Substitutions in a minibinder against thymidylate kinase

The binder covered a surface of thymidylate kinase from Campylobacterota formed by several helices and their connecting loops, where aromatic and aliphatic side chains lay among charged ones. The 63-residue binder met this surface with a helix and several strands. All structures and outcomes described here were computed, and no affinity was measured.

Target sequence: MYILIEGIDRAGKSTQIEKLKTLFPDALFTKEPGCTPLGNKIRDMVLHTQNPSSLAELFLFLADRAEHIEKVILPNLKKTIISDRGYISGIAYAAIKTELDLPTLRNLNAIAMKNVYPDKIVFLELSENELRKRMDALPLDSIEQRGIEYLMQVQSIMKKVIQSEPIPSLILDASLDEEVIFQTILTFIKE

Starting binder sequence: MEEKYYIKYVPKNKNFENADEYEVSSSHLFFLIGYLDFEVEAVSSDGSVYYKSGDFYLKVKKK

The predicted pose of the binder on its target:
């Protein structure tokens, strides 16, 4: 069973994934981007390139996704697989950076994924106020304020894409108690 | 008007002194931080921000 955990930074994905590792020691825990040897090289190329073309960058991360599907997901489909991010994140970030519409981005991802989709999607959603509270532990300046607006845009697109997918999805308020979130995820995974 | 930043990127157990420095737009910086899951680790007195994502470190300085 292929399970996708999605959410913006500070939504609490790592906390929930660590709790899931405790209950599912035999599950395959993975992530995107940059999880395979090729994916690590792609990540390095992007971080060492000054202002890469948004379209070139999209193709690099589609290649990363294709490698992850073929080398990690497909060989392990008989196990429980829990991925920290996947194609929903890929679409949302690309939609902001490129002029490509959501149908085009979905089609490109379908090709890269070889039509191997998650069986279930979990989405942790933050309000802007809650995101600001979680960022208050960090020094703030003008860049951090613009970063909040950016993340809220990314999250809005993630939710829109998830809601348009014919995949069972659980959308959770990330401000709920961590144990309440965890028990709700467990119930959803077992359904 | 989009602001510019300098970034240095190193894997774990490397220092920043010899790392290549790249100029990026603020929009590209937000993409890198958000999509590659970089979290703030420290802020220095000169205003540089240090991020961590797994085994990777990113130093960001405003142009």
């Amino acid at each position: 069973m292929y399970i996708l955990i999605e959410g913006i930074d500070r939504a609490g994905k790592s906390t929930q994934i660590e709790k899931l590792k405790t209950l599912f020691p035999d599950a395959l825990f993975t992530k995107e981007p940059g999880c395979t040897p090729l994916g690590n090289k792609i990540r390095d190329m992007v971080l060492h390139t000054q202002n890469p073309s948004s379209l070139a960058e999209l193709f690099l991360f589609l290649a990363d996704r294709a490698e992850h599907i073929e080398k990690v997901i497909l060989p392990n489909l008989k196990k429980t697989i829990i991925s920290d991010r996947g194609y929903i994140s890929g679409i949302a970030y690309a939609a902001i950076k490129t002029e490509l519409d959501l149908p085009t981005l979905r089609n490109l991802n379908a090709i890269a994924m070889k039509n191997v989709y998650p069986d279930k999607i979990v989405f942790l959603e933050l309000s802007e106020n809650e995101l600001r509270k979680r960022m208050d532990a960090l020094p703030l300046d003008s860049i951090e304020q613009r970063g909040i607006e950016y993340l809220m845009q990314v999250q809005s697109i993630m939710k829109k894409v998830i809601q348009s997918e014919p995949i069972p999805s659980l959308i959770l308020d990330a401000s709920l108690d961590e144990e309440v979130i965890f028990q709700t995820i467990l119930t959803f995974i077992k359904e | 008007m989009e602001e510019k930043y300098y970034i240095k990127y190193v894997p774990k157990n490397k220092n920043f002194e010899n790392a290549d420095e790249y100029e990026v737009s603020s929009s590209h910086l937000f993409f890198l931080i958000g999509y590659l899951d970089f979290e703030v680790e420290a802020v220095s007195s000169d205003g540089s921000v240090y991020y961590k994502s797994g085994d990777f470190y990113l130093k960001v300085k405003k142009k």

Each candidate was made from, and compared with, the baseline, meaning the best design up to that point. All substitutions were in the binder.

The first candidate, Y35E, was predicted to bind worse than the starting design. On the binder helix, Y35 had rested against target P33, F61, S89, G90 and Y93 and hydrogen-bonded to target R65. Glutamate kept only the contacts with F61 and Y93. A shorter, charged side chain probably filled this partly aromatic pocket poorly, and the tyrosine was kept.

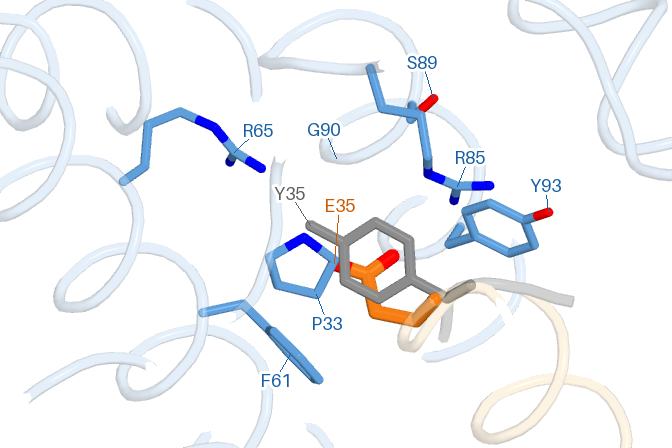
Y35E near target P33, F61, R65 and Y93, with the old side chain gray, the new one orange and target residues blue. Throughout, dashed lines are the polar contacts of just the one model drawn; the description keeps to bonds found in a majority of the models.

Y5Q/F30W/L36G greatly reduced predicted binding. Binder Y5, on the first strand, had touched target I143. On the helix, F30 had lain against target I143, R146, G147 and Y150, and L36 against target P33, R43, L47 and F61. The candidate could not be placed reliably, so its contacts were unknown. Losing the leucine side chain and enlarging residue 30 were both plausible causes.

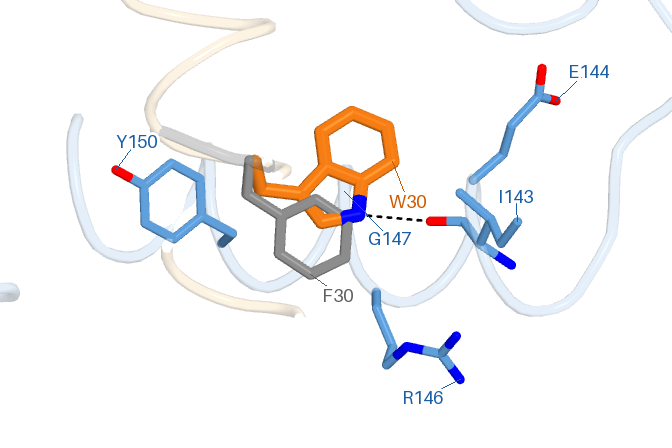
F30W beside target I143, R146, G147 and Y150.

Y9F/F38W/E39P was predicted to bind much worse. Binder Y9, on the first strand, had hydrogen-bonded to target D44 and touched L47 and H48. In the binder loop after the helix, F38 had also met target L47, while E39 had no lasting contact. Phenylalanine lacks the tyrosine hydroxyl and proline can disrupt a strand, but without a dependable model of the complex neither explanation could be checked.

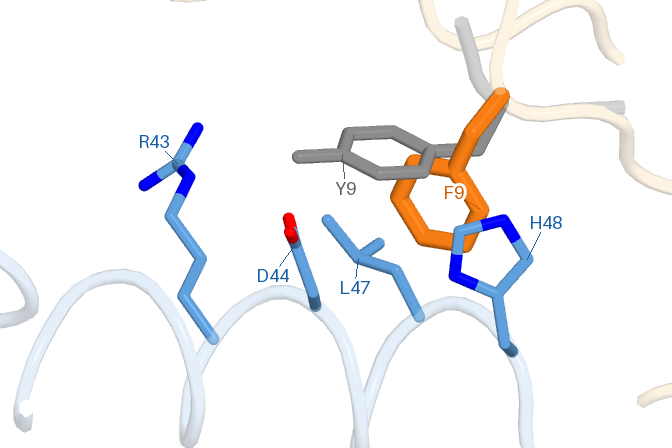
Y9F, laid onto the earlier design's pose, near target D44, L47 and H48.

With L36Q/V40E/F56D, predicted binding was reduced. Binder Q36 hydrogen-bonded to target R43 and still touched L47, but lost the leucine's contacts with P33 and F61. On the binder strands, E40 only grazed target L138, where valine had packed, and D56 replaced a ring contact with target R43 by a salt bridge. The new polar bonds apparently did not repay the lost nonpolar contact.

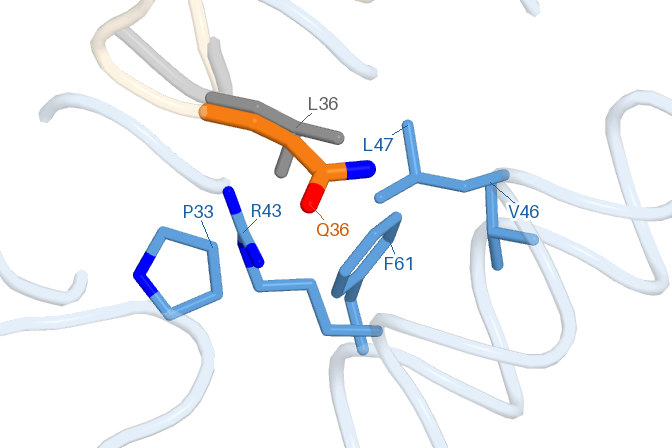
L36Q among target P33, R43, L47 and F61.

Predicted binding fell sharply for Y22W/F30Y/L58K. Binder Y22, on the second strand, had bonded to the backbone of target H48 and lain against H48 and Q50, whereas binder L58, on the fifth strand, had no persistent contact. No trustworthy arrangement of the complex emerged. Both aromatic substitutions added bulk at the interface, although crowding remained only a possible cause.

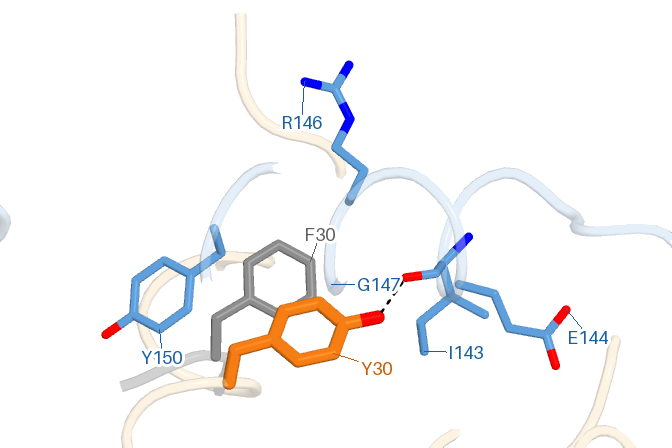
F30Y beside target I143, R146, G147 and Y150.

E3A/Y9K/Y22T/L58V was predicted to bind worse. Binder K9 gained a hydrogen bond to the backbone of target L47 but lost the tyrosine's contacts with D44 and H48. Binder T22 touched target Q50 and no longer reached H48, while binder positions 3 and 58 had little or no contact in either form. Reduced coverage of target H48 may have contributed, and the starting design remained the baseline.

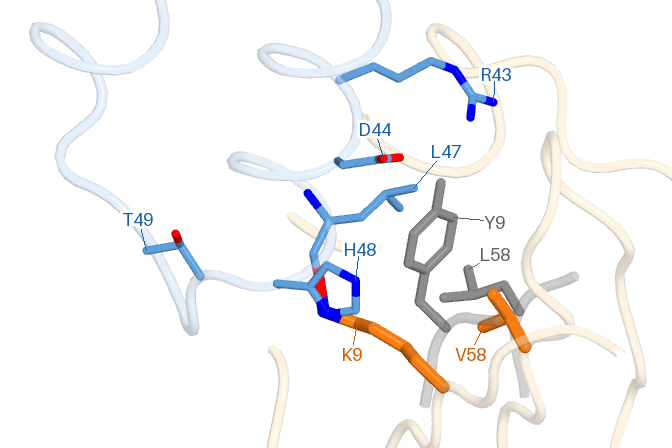
Y9K and L58V, with target R43, D44, L47 and H48.

H28R alone improved predicted binding and was carried forward. On the binder helix, histidine had touched target P52 and hydrogen-bonded to K97. Arginine kept the P52 contact and traded the K97 bond for a salt bridge with target E57 and a hydrogen bond to the backbone of V46. Its length and positive charge probably suited a site offering both a carboxylate and a backbone carbonyl.

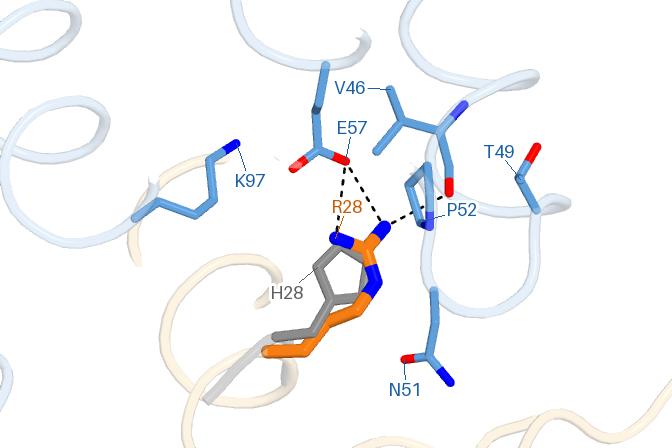
H28R near target V46, P52, E57 and K97.

Y9E/Y22S/E23H/F30L left predicted binding essentially unchanged and was not retained. Binder E9 had no stable target contact, S22 touched only target Q50, and H23 lost a backbone bond to Q50. Binder L30 met target G147, Y150 and L151 but left I143 and R146. The binder also shifted, bringing its K8 and V10 against target L47, and V10 against H48. These contacts may have offset the losses, including those of Y9.

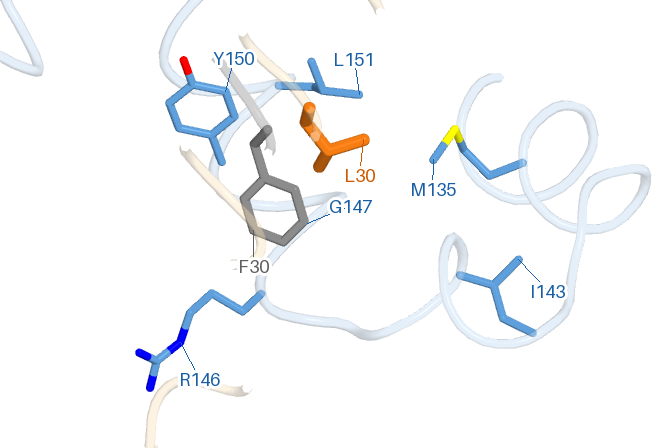
F30L near target I143, R146, G147, Y150 and L151.

F31Y/G34S/F56R was predicted to bind better and became the baseline. On the binder helix, Y31 kept contacts with target E57, Y93 and K97 but lost F61. Binder S34 preserved the backbone bond to target R85 and added a hydrogen bond and close contact with Y93. Binder R56, replacing a phenylalanine that only brushed target D44, formed a salt bridge with D44 and hydrogen bonds with target N40, despite the like charge of target R43 nearby. The added polar pairing plausibly explained the gain, though the substitutions were not tested separately.

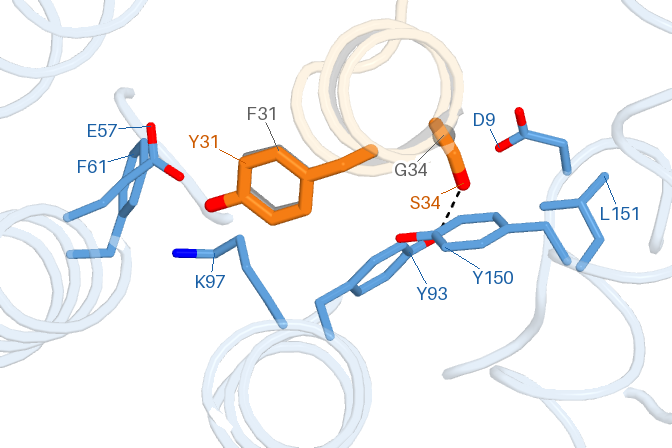
F31Y and G34S near target E57, F61, Y93 and K97.

For E3Q/L32A/Y35W/F38L, predicted binding was far poorer. Binder W35 retained the tyrosine's packing partners but lost the hydrogen bond to target R65. Binder L38 no longer reached target L47, A32 made only marginal contact, as the leucine had in this baseline, and Q3 lost a salt bridge to target R146. Together with Y35E, this suggested that position 35 needed its hydroxyl as well as a ring, although the other losses could also have been responsible.

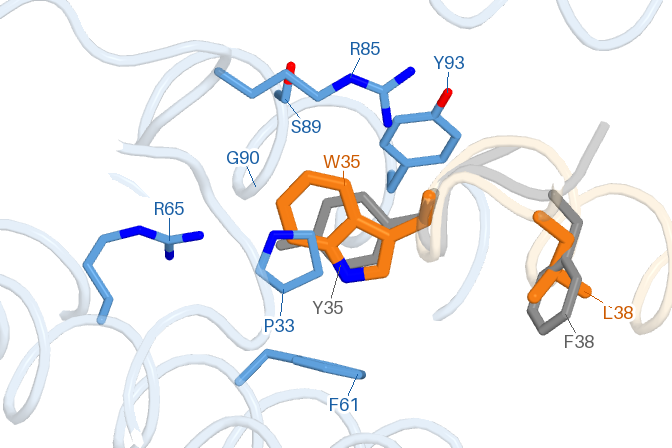
Y35W and F38L, with target P33, F61, R65, R85 and Y93.

E23L/R28V/F30Y was also predicted to bind much worse. Binder V28 lost the contact with target P52 and the salt bridge to E57, and binder L23 lost a backbone bond to target N51. Binder Y30 kept the phenylalanine's contacts and added a hydrogen bond to the backbone of target I143, while binder R56 lost its bonds to target N40. Given the result for H28R, removing that arginine was a likely contributor.

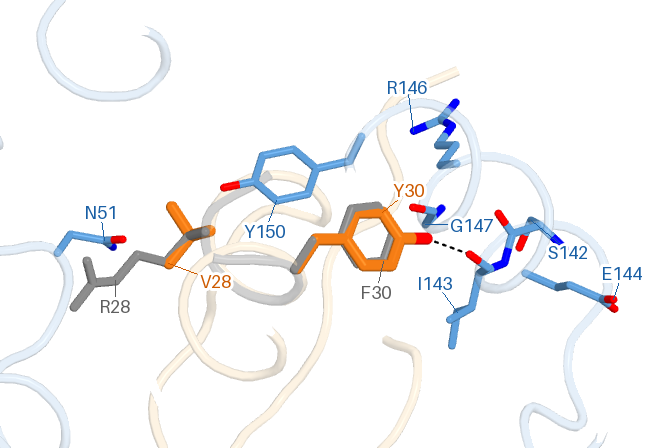
F30Y and R28V, with target N51, I143, R146, G147 and Y150.

Y5F/P11N/Y22L/F30L improved predicted binding, and all four substitutions were kept. Binder F5 touched target L140 as well as I143, and N11, on the same strand, hydrogen-bonded to target D44, which proline had only skimmed. Binder L22 gave up the backbone bond to target H48 but lay along H48, T49 and Q50. Binder L30 preserved the contacts with target I143, R146, G147 and Y150, so a ring was not required there. Broader nonpolar contact and the new bond may both have helped.

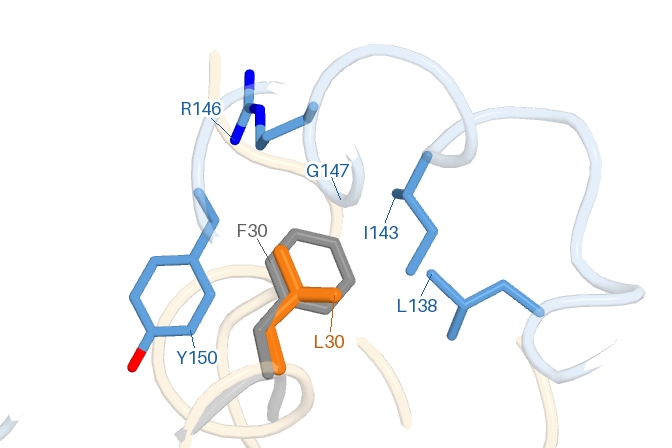
F30L beside target L138, I143, R146, G147 and Y150.

V40A made no appreciable difference to predicted binding, and the baseline stood. Valine on the third binder strand had touched target P139, and alanine lost that contact. This suggested that the contact contributed little.

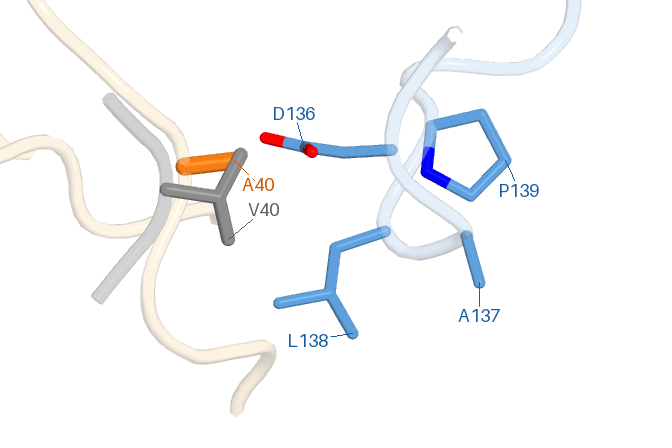
V40A near target A137, L138 and P139.

E2L/E23D/I33K caused a large drop in predicted binding. On the binder helix, K33 formed a salt bridge with target D141, where isoleucine had only grazed target D9. Binder D23 still hydrogen-bonded to target Q50, and position 2 remained out of contact. However, the binder shifted: its F5 left target I143, its Y9 lost the bond to target D44, and its D20 approached the like charge of D44. This rearrangement probably outweighed the new salt bridge.

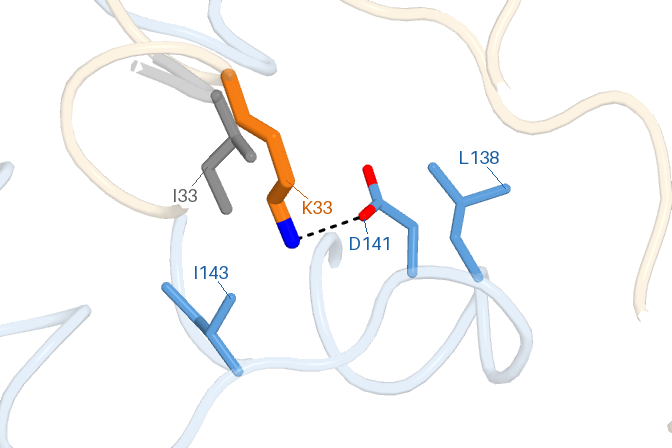
I33K near target L138, D141 and I143.

With E3K, predicted binding was about the same, and the substitution was not adopted. Glutamate in the binder's N-terminal loop had hydrogen-bonded to target S142, which lysine only brushed. Neither that bond nor the sign of the charge appeared to matter much.

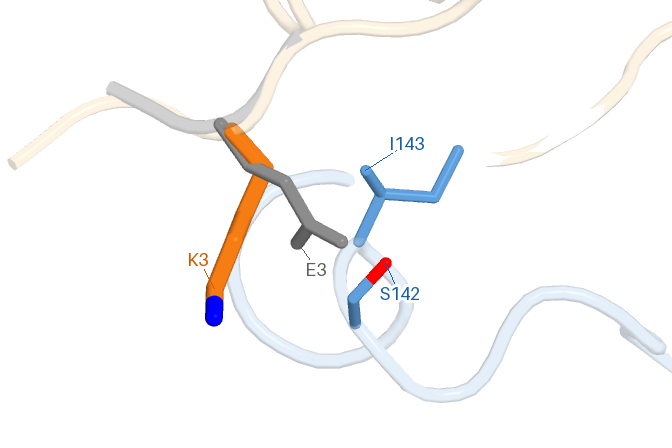
E3K beside target S142 and I143.

The best design overall carried Y5F/P11N/Y22L/H28R/F30L/F31Y/G34S/F56R. It was predicted to bind far better than the starting design, and its interface was modelled with confidence.

Final binder sequence: MEEKFYIKYVNKNKNFENADELEVSSSRLLYLISYLDFEVEAVSSDGSVYYKSGDRYLKVKKK

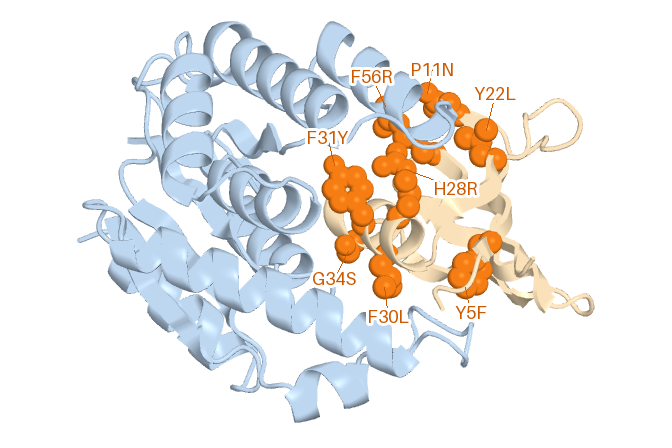
The final complex, with the target pale blue, the binder pale orange and side chains that differ from the start shown as orange spheres.

The predictions favored an interface carried by the binder helix. The clearest preferences, each supported by a single substitution, were tyrosine at binder position 35, filling the pocket at target P33, F61 and Y93 and bonding to R65, and arginine at position 28, pairing with target E57. With less direct support, they favored leucine at 36 against target L47 and F61, a nonpolar residue no larger than phenylalanine at 30 against target I143 and Y150, and hydroxyl-bearing residues at 31 and 34 near target E57 and Y93.

Beyond the helix, the favored design offered target D44 hydrogen-bonding or positive partners at binder positions 9, 11 and 56. It placed nonpolar side chains at binder positions 5, 22 and 38, against target I143, H48 and L47 respectively. Binder positions 3 and 40 each tolerated a substitution. The predictions argued against glutamate at 35 and, from combined substitutions only, against glycine or glutamine at 36, valine at 28, larger rings at 30, and new salt bridges gained at the cost of existing packing.